# Designing a helical minibinder against a Streptomyces LuxR-related regulator

A tryptophan in a loop was the only aromatic residue at the binding site, which was otherwise largely helical and rich in leucine. The target was a LuxR C-terminal-related transcriptional regulator from Streptomyces, possibly a single domain of it, and the binder was a 63-residue miniprotein with two helices. All structures and outcomes here were computed, and none came from an experiment.

Target: MTNKPPGISAARLKAIRARAERCPGAPEGRALRDLLDENARLLNDLVELTAALPPNPLTVAERASLIGAARGETRAQTGERRGVSYDTVRTQLAMVRRRLRATSTAQAVAIACINGWITRRDITPEDPR

Starting binder: MKKDLIKKVKKANAQTKEDAKEFKKASKKSNSPLSKELVEDYEEVVEIFDEAVKKLIKRLDNR

Predicted complex (target, then binder):
Amino acid sequence: MTNKPPGISAARLKAIRARAERCPGAPEGRALRDLLDENARLLNDLVELTAALPPNPLTVAERASLIGAARGETRAQTGERRGVSYDTVRTQLAMVRRRLRATSTAQAVAIACINGWITRRDITPEDPR
Amino acid sequence: MKKDLIKKVKKANAQTKEDAKEFKKASKKSNSPLSKELVEDYEEVVEIFDEAVKKLIKRLDNR
């Protein structure tokens, strides 16, 4: 079972490799074979890394409310910015805490940052114009 | 750490794009039909790698 890289069929890459292998003395053919080997190693490393880490457990809405907390917004401020009620934000943050097994919203922010589910850019966005 | 792997992959991606330009230039000077086909294949692999890298990095950023 092959791990499918995104984008292009394995059949096309196999055909490209076969042509390069029929030209063993050509410098371009050697370069192409080396490229295919190095790319396969790097892609396998990335795929293995994505598979080893947990997926983002947060819904889009839950993540949006958590970003508000990470920015230092009150729940009312987050609701106003997002166009949802205070109670909606409160419920979403409670669900975030449950999903992340966090004891507080502050801990939930820390967990999400460590795992990359929210980023520095989310917390300190560029100045809007 | 995942930042180090992403940096390594981005560097490799940029290097392969630069190498493709050099191969294309050399292929034009040689005017060899075989060299032209291999360089076209090289360019295609660079595109495949670039697309795959972008998608995998996006998946890493979304975790």

Each step made one or more swaps in the parent sequence, meaning the best binder up to that point, and was compared with it. The starting binder had no reliably modelled position on the target.

1. The variant with Lys28→Asn, Val45→Ser, Ala52→Gln and Arg63→Gln was a weaker predicted binder than the parent sequence. Serine removed hydrophobic surface from the binder's second helix, but neither design docked reliably, so no contact could explain the decline.

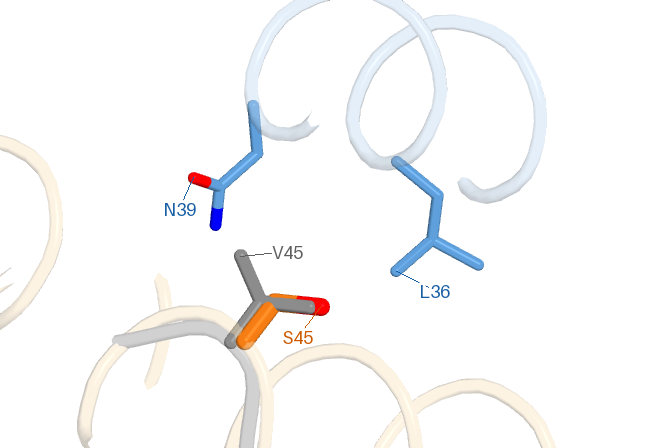
Val45→Ser near target Leu36 and Asn39, with the old binder laid onto the new pose; close-ups show old side chains in gray, new ones in orange and target residues in blue. Only one of the repeated predictions is pictured each time, with dashes for its possible hydrogen bonds; the text follows the consensus of the predictions, so the two can differ.

2. Arg63→Leu likely made binding neither tighter nor looser. Trading the binder's terminal charge for a hydrophobic group left its position uncertain, and the parent sequence stayed.

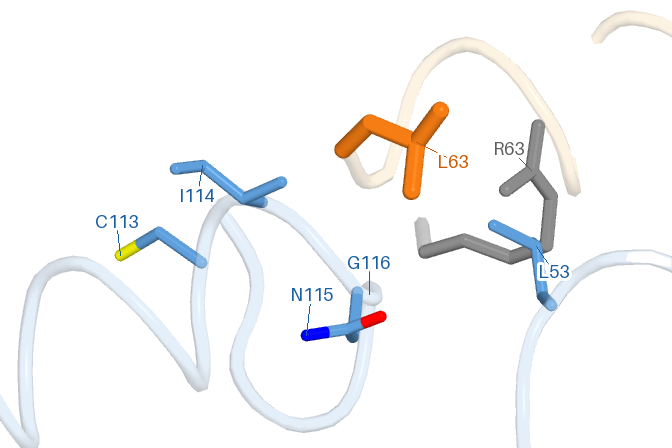
Arg63→Leu near target Leu53, Asn115 and Gly116, with the old binder laid onto the new pose.

3. One would have expected the Leu60→Phe variant to bind about as tightly as the parent sequence. An aromatic ring late in the second helix brought no defined interface and was not kept.

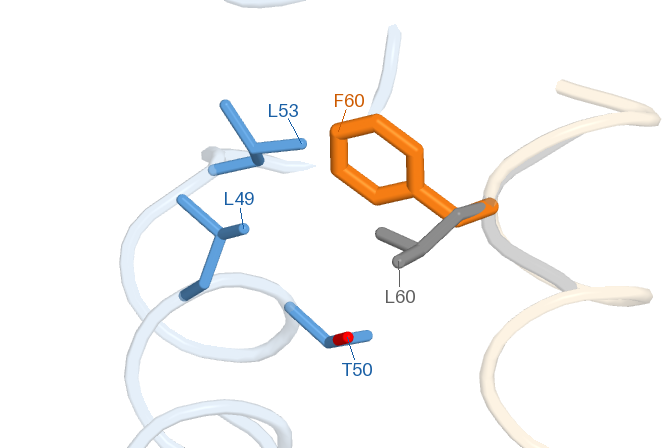
Leu60→Phe near target Leu49, Thr50 and Leu53, with the old binder laid onto the new pose.

4. Glu37→Asp, Tyr42→Phe, Phe49→Met and Lys55→Gln together diminished predicted binding. They shortened an acid and removed a hydroxyl, a ring and a positive charge, but without trustworthy contacts the cause remained unknown.

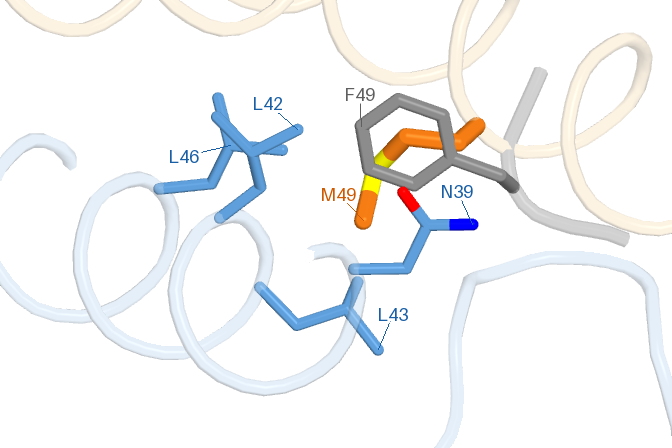
Phe49→Met near target Asn39, Leu42, Leu43 and Leu46.

5. Val9→Glu with Phe49→Glu reduced modelled binding. Both replaced hydrophobic groups with charges that are costly to bury, a plausible penalty that the uncertain docking could not confirm.

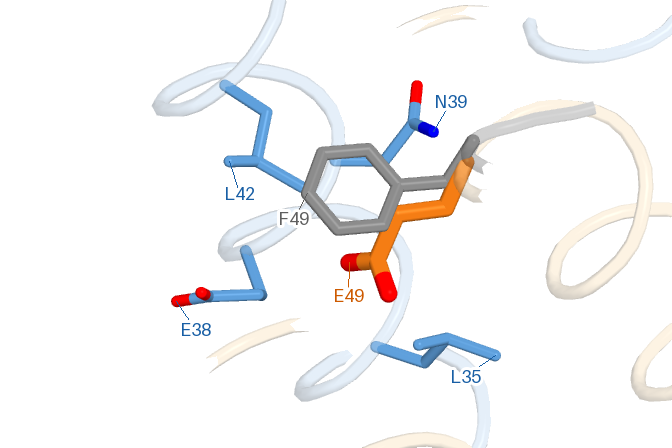
Phe49→Glu near target Leu35, Glu38, Asn39 and Leu42, with the old binder laid onto the new pose.

6. With Val45→Phe and Lys55→Phe, predicted affinity was compromised. The added aromatic surface did not settle the binder on the target, leaving no contacts to interpret.

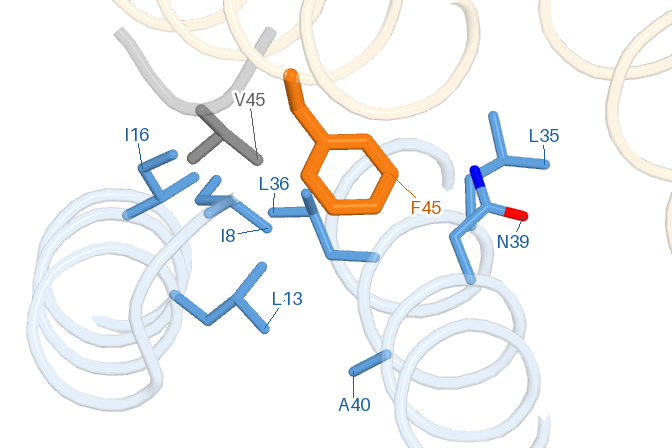
Val45→Phe near target Leu13, Ile16, Leu35 and Leu36.

7. The Lys55→Leu variant was predicted to be an equivalent binder, again with no dependable placement. The starting binder remained the parent sequence.

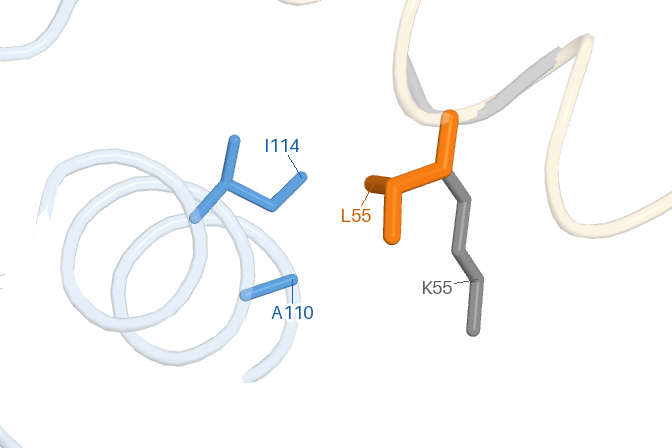
Lys55→Leu near target Ala110 and Ile114, with the old binder laid onto the new pose.

8. Ser30→Lys with Ala52→Gln likely made a far tighter binder, which became the parent sequence. A defined complex emerged: Lys30, in the first helix, formed a salt bridge with target Glu28, while Gln52, in the second, lay against target Leu43. Longer side chains plausibly supplied reach at both places. Neither swap was tested alone, and Gln52 had also been in the unsuccessful group of step 1.

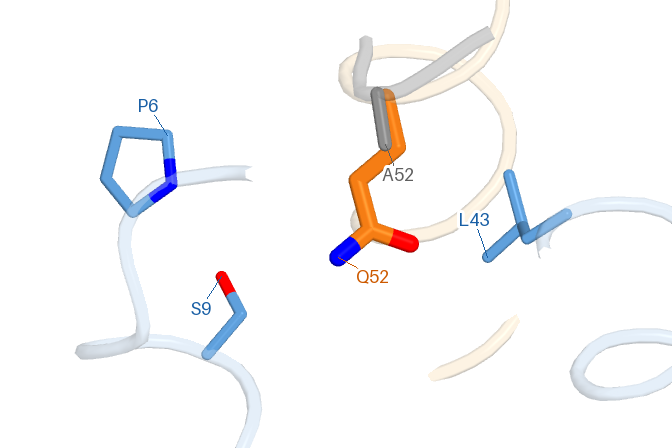
Ala52→Gln near target Pro6, Ser9 and Leu43.

9. One would have expected the variant with Thr16→Leu, Tyr42→Trp, Phe49→His and Arg59→His to bind far more weakly. The defined complex disappeared. In the parent sequence, Thr16 had touched target Leu35, Tyr42 had rested on target Ala31, Leu32 and Leu35, and Phe49 had covered target Asn39, Leu42 and Leu43. Arg59 had no lasting partner. Bulkier tryptophan or more polar histidine could each have spoiled the hydrophobic fit.

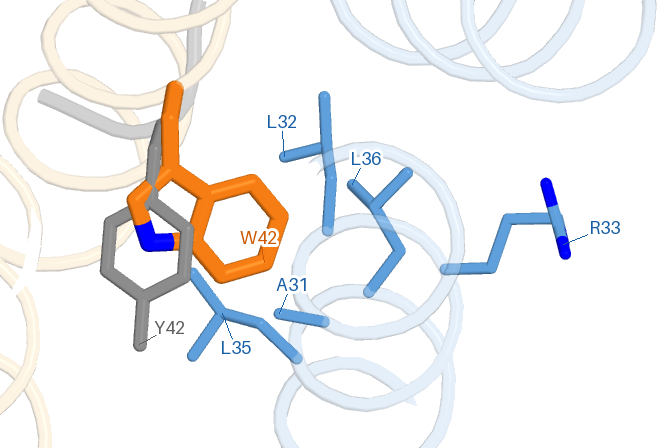
Tyr42→Trp near target Ala31, Leu32 and Leu35, with the variant laid onto the earlier design's pose.

10. Tyr42→Trp with Arg63→Val greatly diminished predicted binding, and the binder again lost its placement. Tyr42's packing went, as did the contact of binder Arg63 with target Leu53. Tryptophan's presence in both collapses suggested that it was too large here, although it was never tried alone.

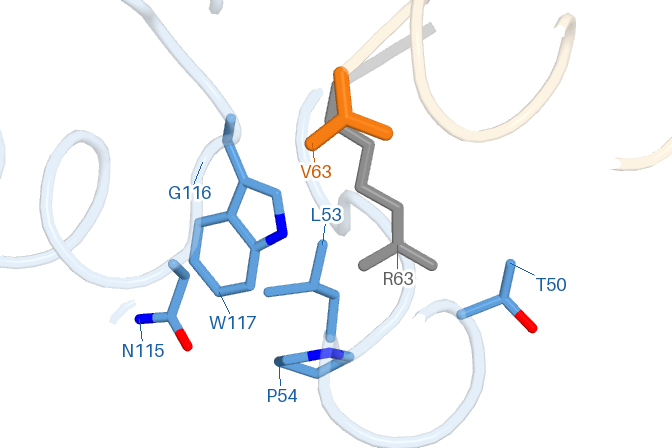
Arg63→Val near target Leu53, Asn115, Gly116 and Trp117, with the variant laid onto the earlier design's pose.

11. Leu5→Phe, Phe23→Tyr, Ile48→Met and Phe49→Gly reduced modelled binding, and the binder shifted. Phe5 lost leucine's contacts with target Asp45, Leu46 and Leu49. Tyr23 met target Leu32 and Leu35 instead of Ala31, and Met48 left target Leu13 for Ile8 and Leu43. Gly49 only grazed target Leu43 and Leu46. Glycine offers no side chain and destabilizes helices, making it a likely contributor.

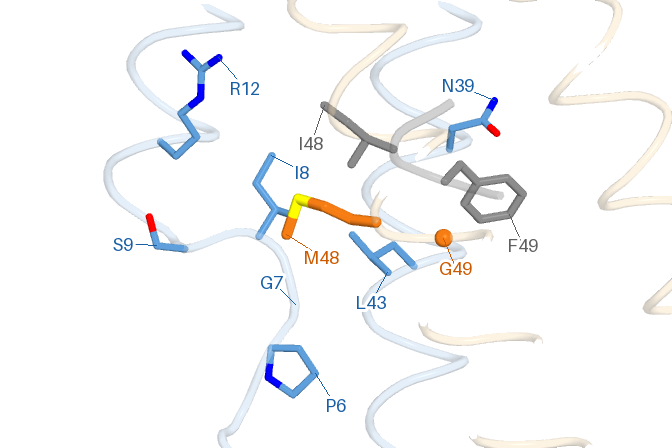
Ile48→Met and Phe49→Gly near target Ile8, Ser9, Asn39 and Leu43.

12. With Leu5→Glu, predicted affinity was essentially unaltered, and the parent sequence stayed. Glutamate still touched target Leu49 but no longer Asp45 or Leu46. Elsewhere, binder Lys30 lost its salt bridge while binder Leu34 and the Ser35 backbone engaged target Glu28. Neither leucine at position 5 nor that bridge appeared essential.

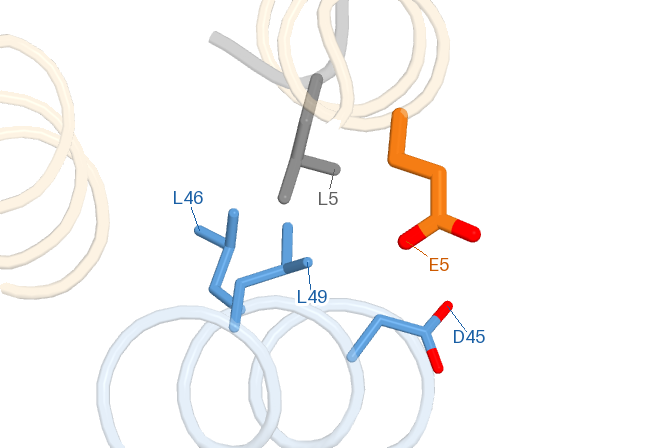
Leu5→Glu near target Asp45, Leu46 and Leu49.

13. The variant with Leu5→Arg, Glu44→Asp, Leu56→Ser and Arg59→Gln was a much weaker predicted binder, with no reliable docking. Besides Leu5's contacts, it lost Glu44's salt bridge to target Arg12 and packing on Ile16, and Leu56's hold on target Leu46 and Val47. Shorter aspartate and serine may have failed to reach those partners, but the effects could not be separated.

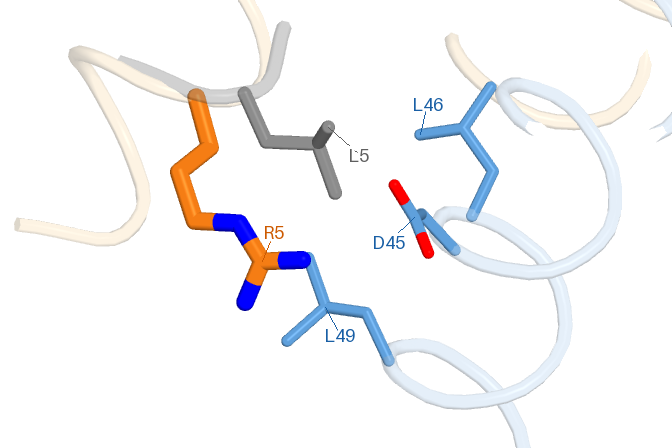
Leu5→Arg near target Asp45, Leu46 and Leu49, with the variant laid onto the earlier design's pose.

14. Leu56→Gln likely made a tighter binder and was carried forward. Glutamine preserved the packing against target Leu46 and Val47 and added a hydrogen bond to target Thr50. Its carbon stem and polar tip apparently suited a spot where hydrophobic surface bordered a hydroxyl. Contacts around target Glu28 also rearranged, but similar changes in step 12 had come with no gain.

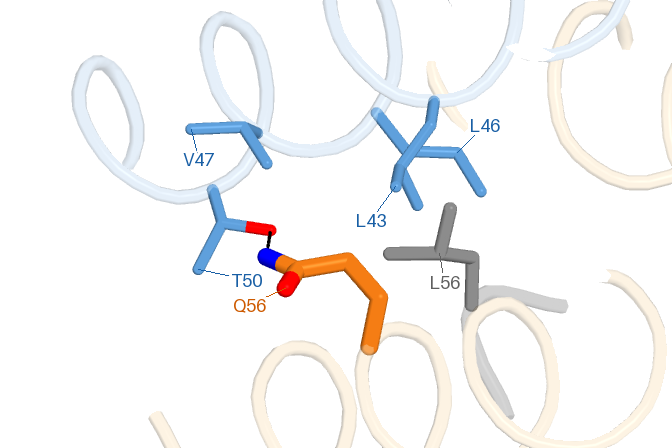
Leu56→Gln near target Leu46, Val47 and Thr50.

15. One would have expected the variant with Thr16→Gln, Glu22→Ala, Leu34→Ile and Glu37→Ile to bind more tightly, and it became the parent sequence. Gln16 kept threonine's contact with target Leu35 and added a hydrogen bond to target Asn39. Ile37 lay along target Arg19, which glutamate had only brushed. Ile34 gave up leucine's packing on target Glu28 and just reached Cys23, while position 22 remained without a partner. Binder Lys30 regained its bridge to target Glu28. The new contacts plausibly helped, though no swap was isolated.

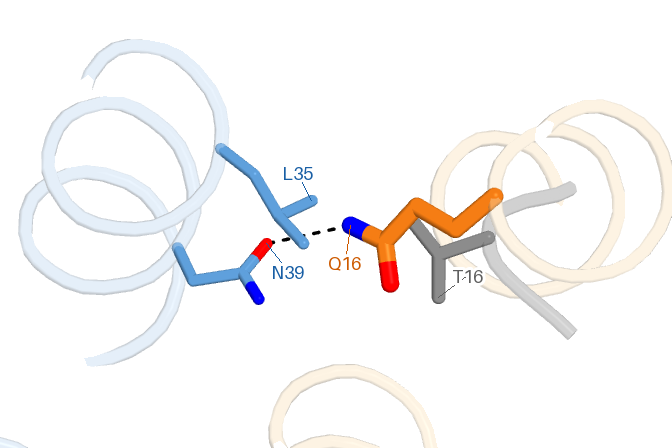
Thr16→Gln near target Leu35 and Asn39.

16. Phe23→Leu with Asn62→Ser left predicted binding about the same, and neither was kept. Leu23 touched target Glu28 where phenylalanine had touched Ala31, and position 62 had no stable contact either way. Binder Arg63 traded a hydrogen bond to the backbone of target Asn115 for others at Thr50 and Leu53, suggesting an adaptable tail.

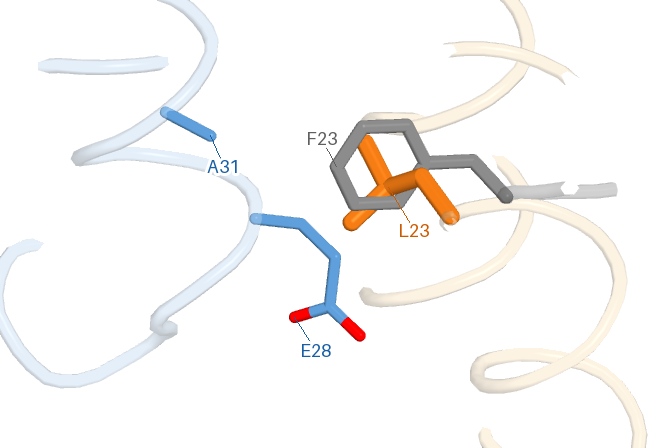
Phe23→Leu near target Glu28 and Ala31.

17. Asp41→Glu with Val46→Phe reduced modelled binding and was discarded. Glu41 retained the salt bridges to target Arg12 and Arg19 and the packing on Ile16, while Phe46, like valine, scarcely met target Leu35. Binder Arg63 lost its bond to target Asn115, but that had been tolerated in step 16, so the contacts did not explain the decline.

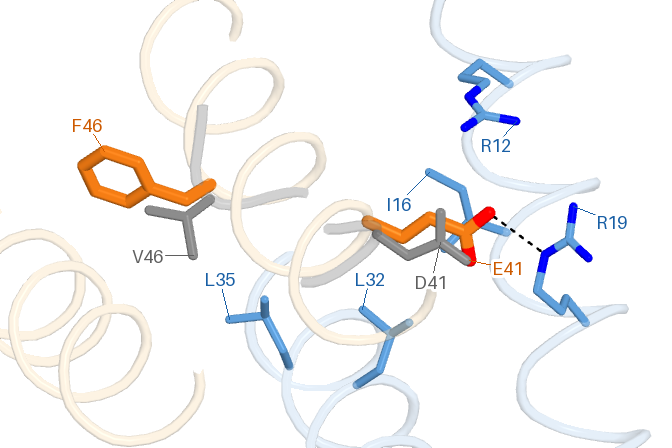
Asp41→Glu and Val46→Phe near target Arg12, Ile16, Arg19 and Leu35.

18. With Leu38→Asp, Ile48→Thr, Gln56→Arg and Leu60→Ala, predicted affinity was severely compromised. Asp38 gained a salt bridge to target Arg19 but put negative charge beside target Glu28, where leucine had packed. Binder Lys30 and Ser35 both lost that glutamate. Thr48 loosened the contact with target Leu13, and Ala60 gave up packing on target Leu49 and Thr50. Arg56 kept glutamine's contacts, so repulsion and lost packing seemed the likelier causes.

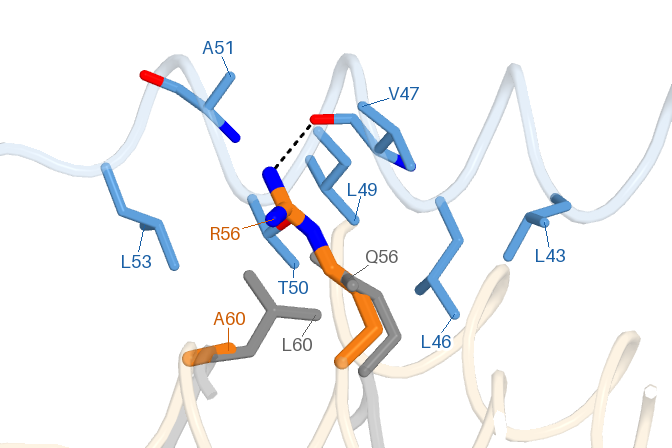
Gln56→Arg and Leu60→Ala near target Leu46, Val47, Leu49, Thr50 and Leu53.

19. The Val45→Trp variant was a far weaker predicted binder. Valine had nestled among target Leu13, Ile16, Leu32, Leu35 and Leu36. Tryptophan reached target Ala40 but lost Ile16 and Leu32, while binder Glu44 and Ile48 lost their packing on target Ile16 and Leu13, respectively. The large ring probably fitted the pocket poorly and displaced its neighbours.

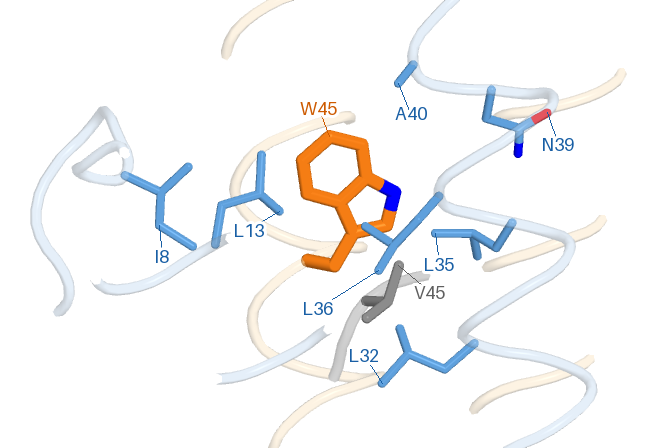
Val45→Trp near target Leu13, Leu32, Leu35, Leu36 and Ala40.

The best design came from step 15, with a confidently modelled interface and far stronger predicted binding than the start. It carried Thr16→Gln, Glu22→Ala, Ser30→Lys, Leu34→Ile, Glu37→Ile, Ala52→Gln and Leu56→Gln.

Final binder: MKKDLIKKVKKANAQQKEDAKAFKKASKKKNSPISKILVEDYEEVVEIFDEQVKKQIKRLDNR

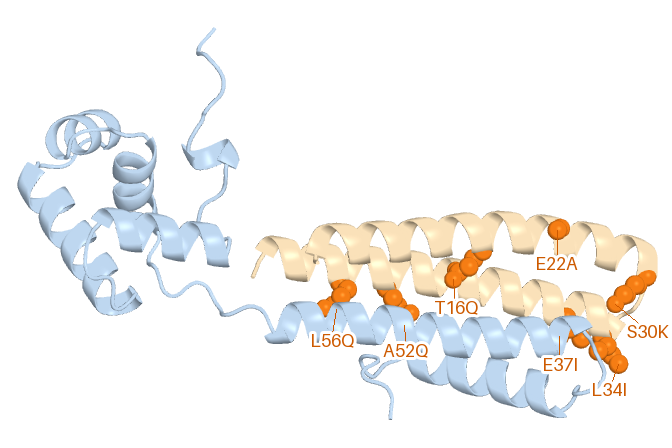
The final complex, with the target in pale blue, the binder in pale orange and side chains that differ from the start as orange spheres.

The predictions favored a hydrophobic face on the binder's second helix, with compact Val45 in the target's leucine-lined pocket. Binder Tyr42, Ile48, Phe49 and Leu60 extended that face, although their individual contributions were not established. Glutamines suited its borders: binder Gln56 packed while hydrogen bonding to target Thr50, Gln16 did likewise at target Asn39, and Gln52 rested on target Leu43.

The favored design also complemented the target's charges. Binder Asp41 paired with target Arg12 and Arg19, binder Glu44 with target Arg12, and binder Lys30 and Ser35 with target Glu28. Binder positions 5 and 23 allowed some variation. The predictions argued most directly against tryptophan at binder position 45. From combined swaps, they also cautioned against tryptophan at 42, an acid at 38 beside target Glu28, loss of phenylalanine at 49, and smaller side chains at 48 and 60.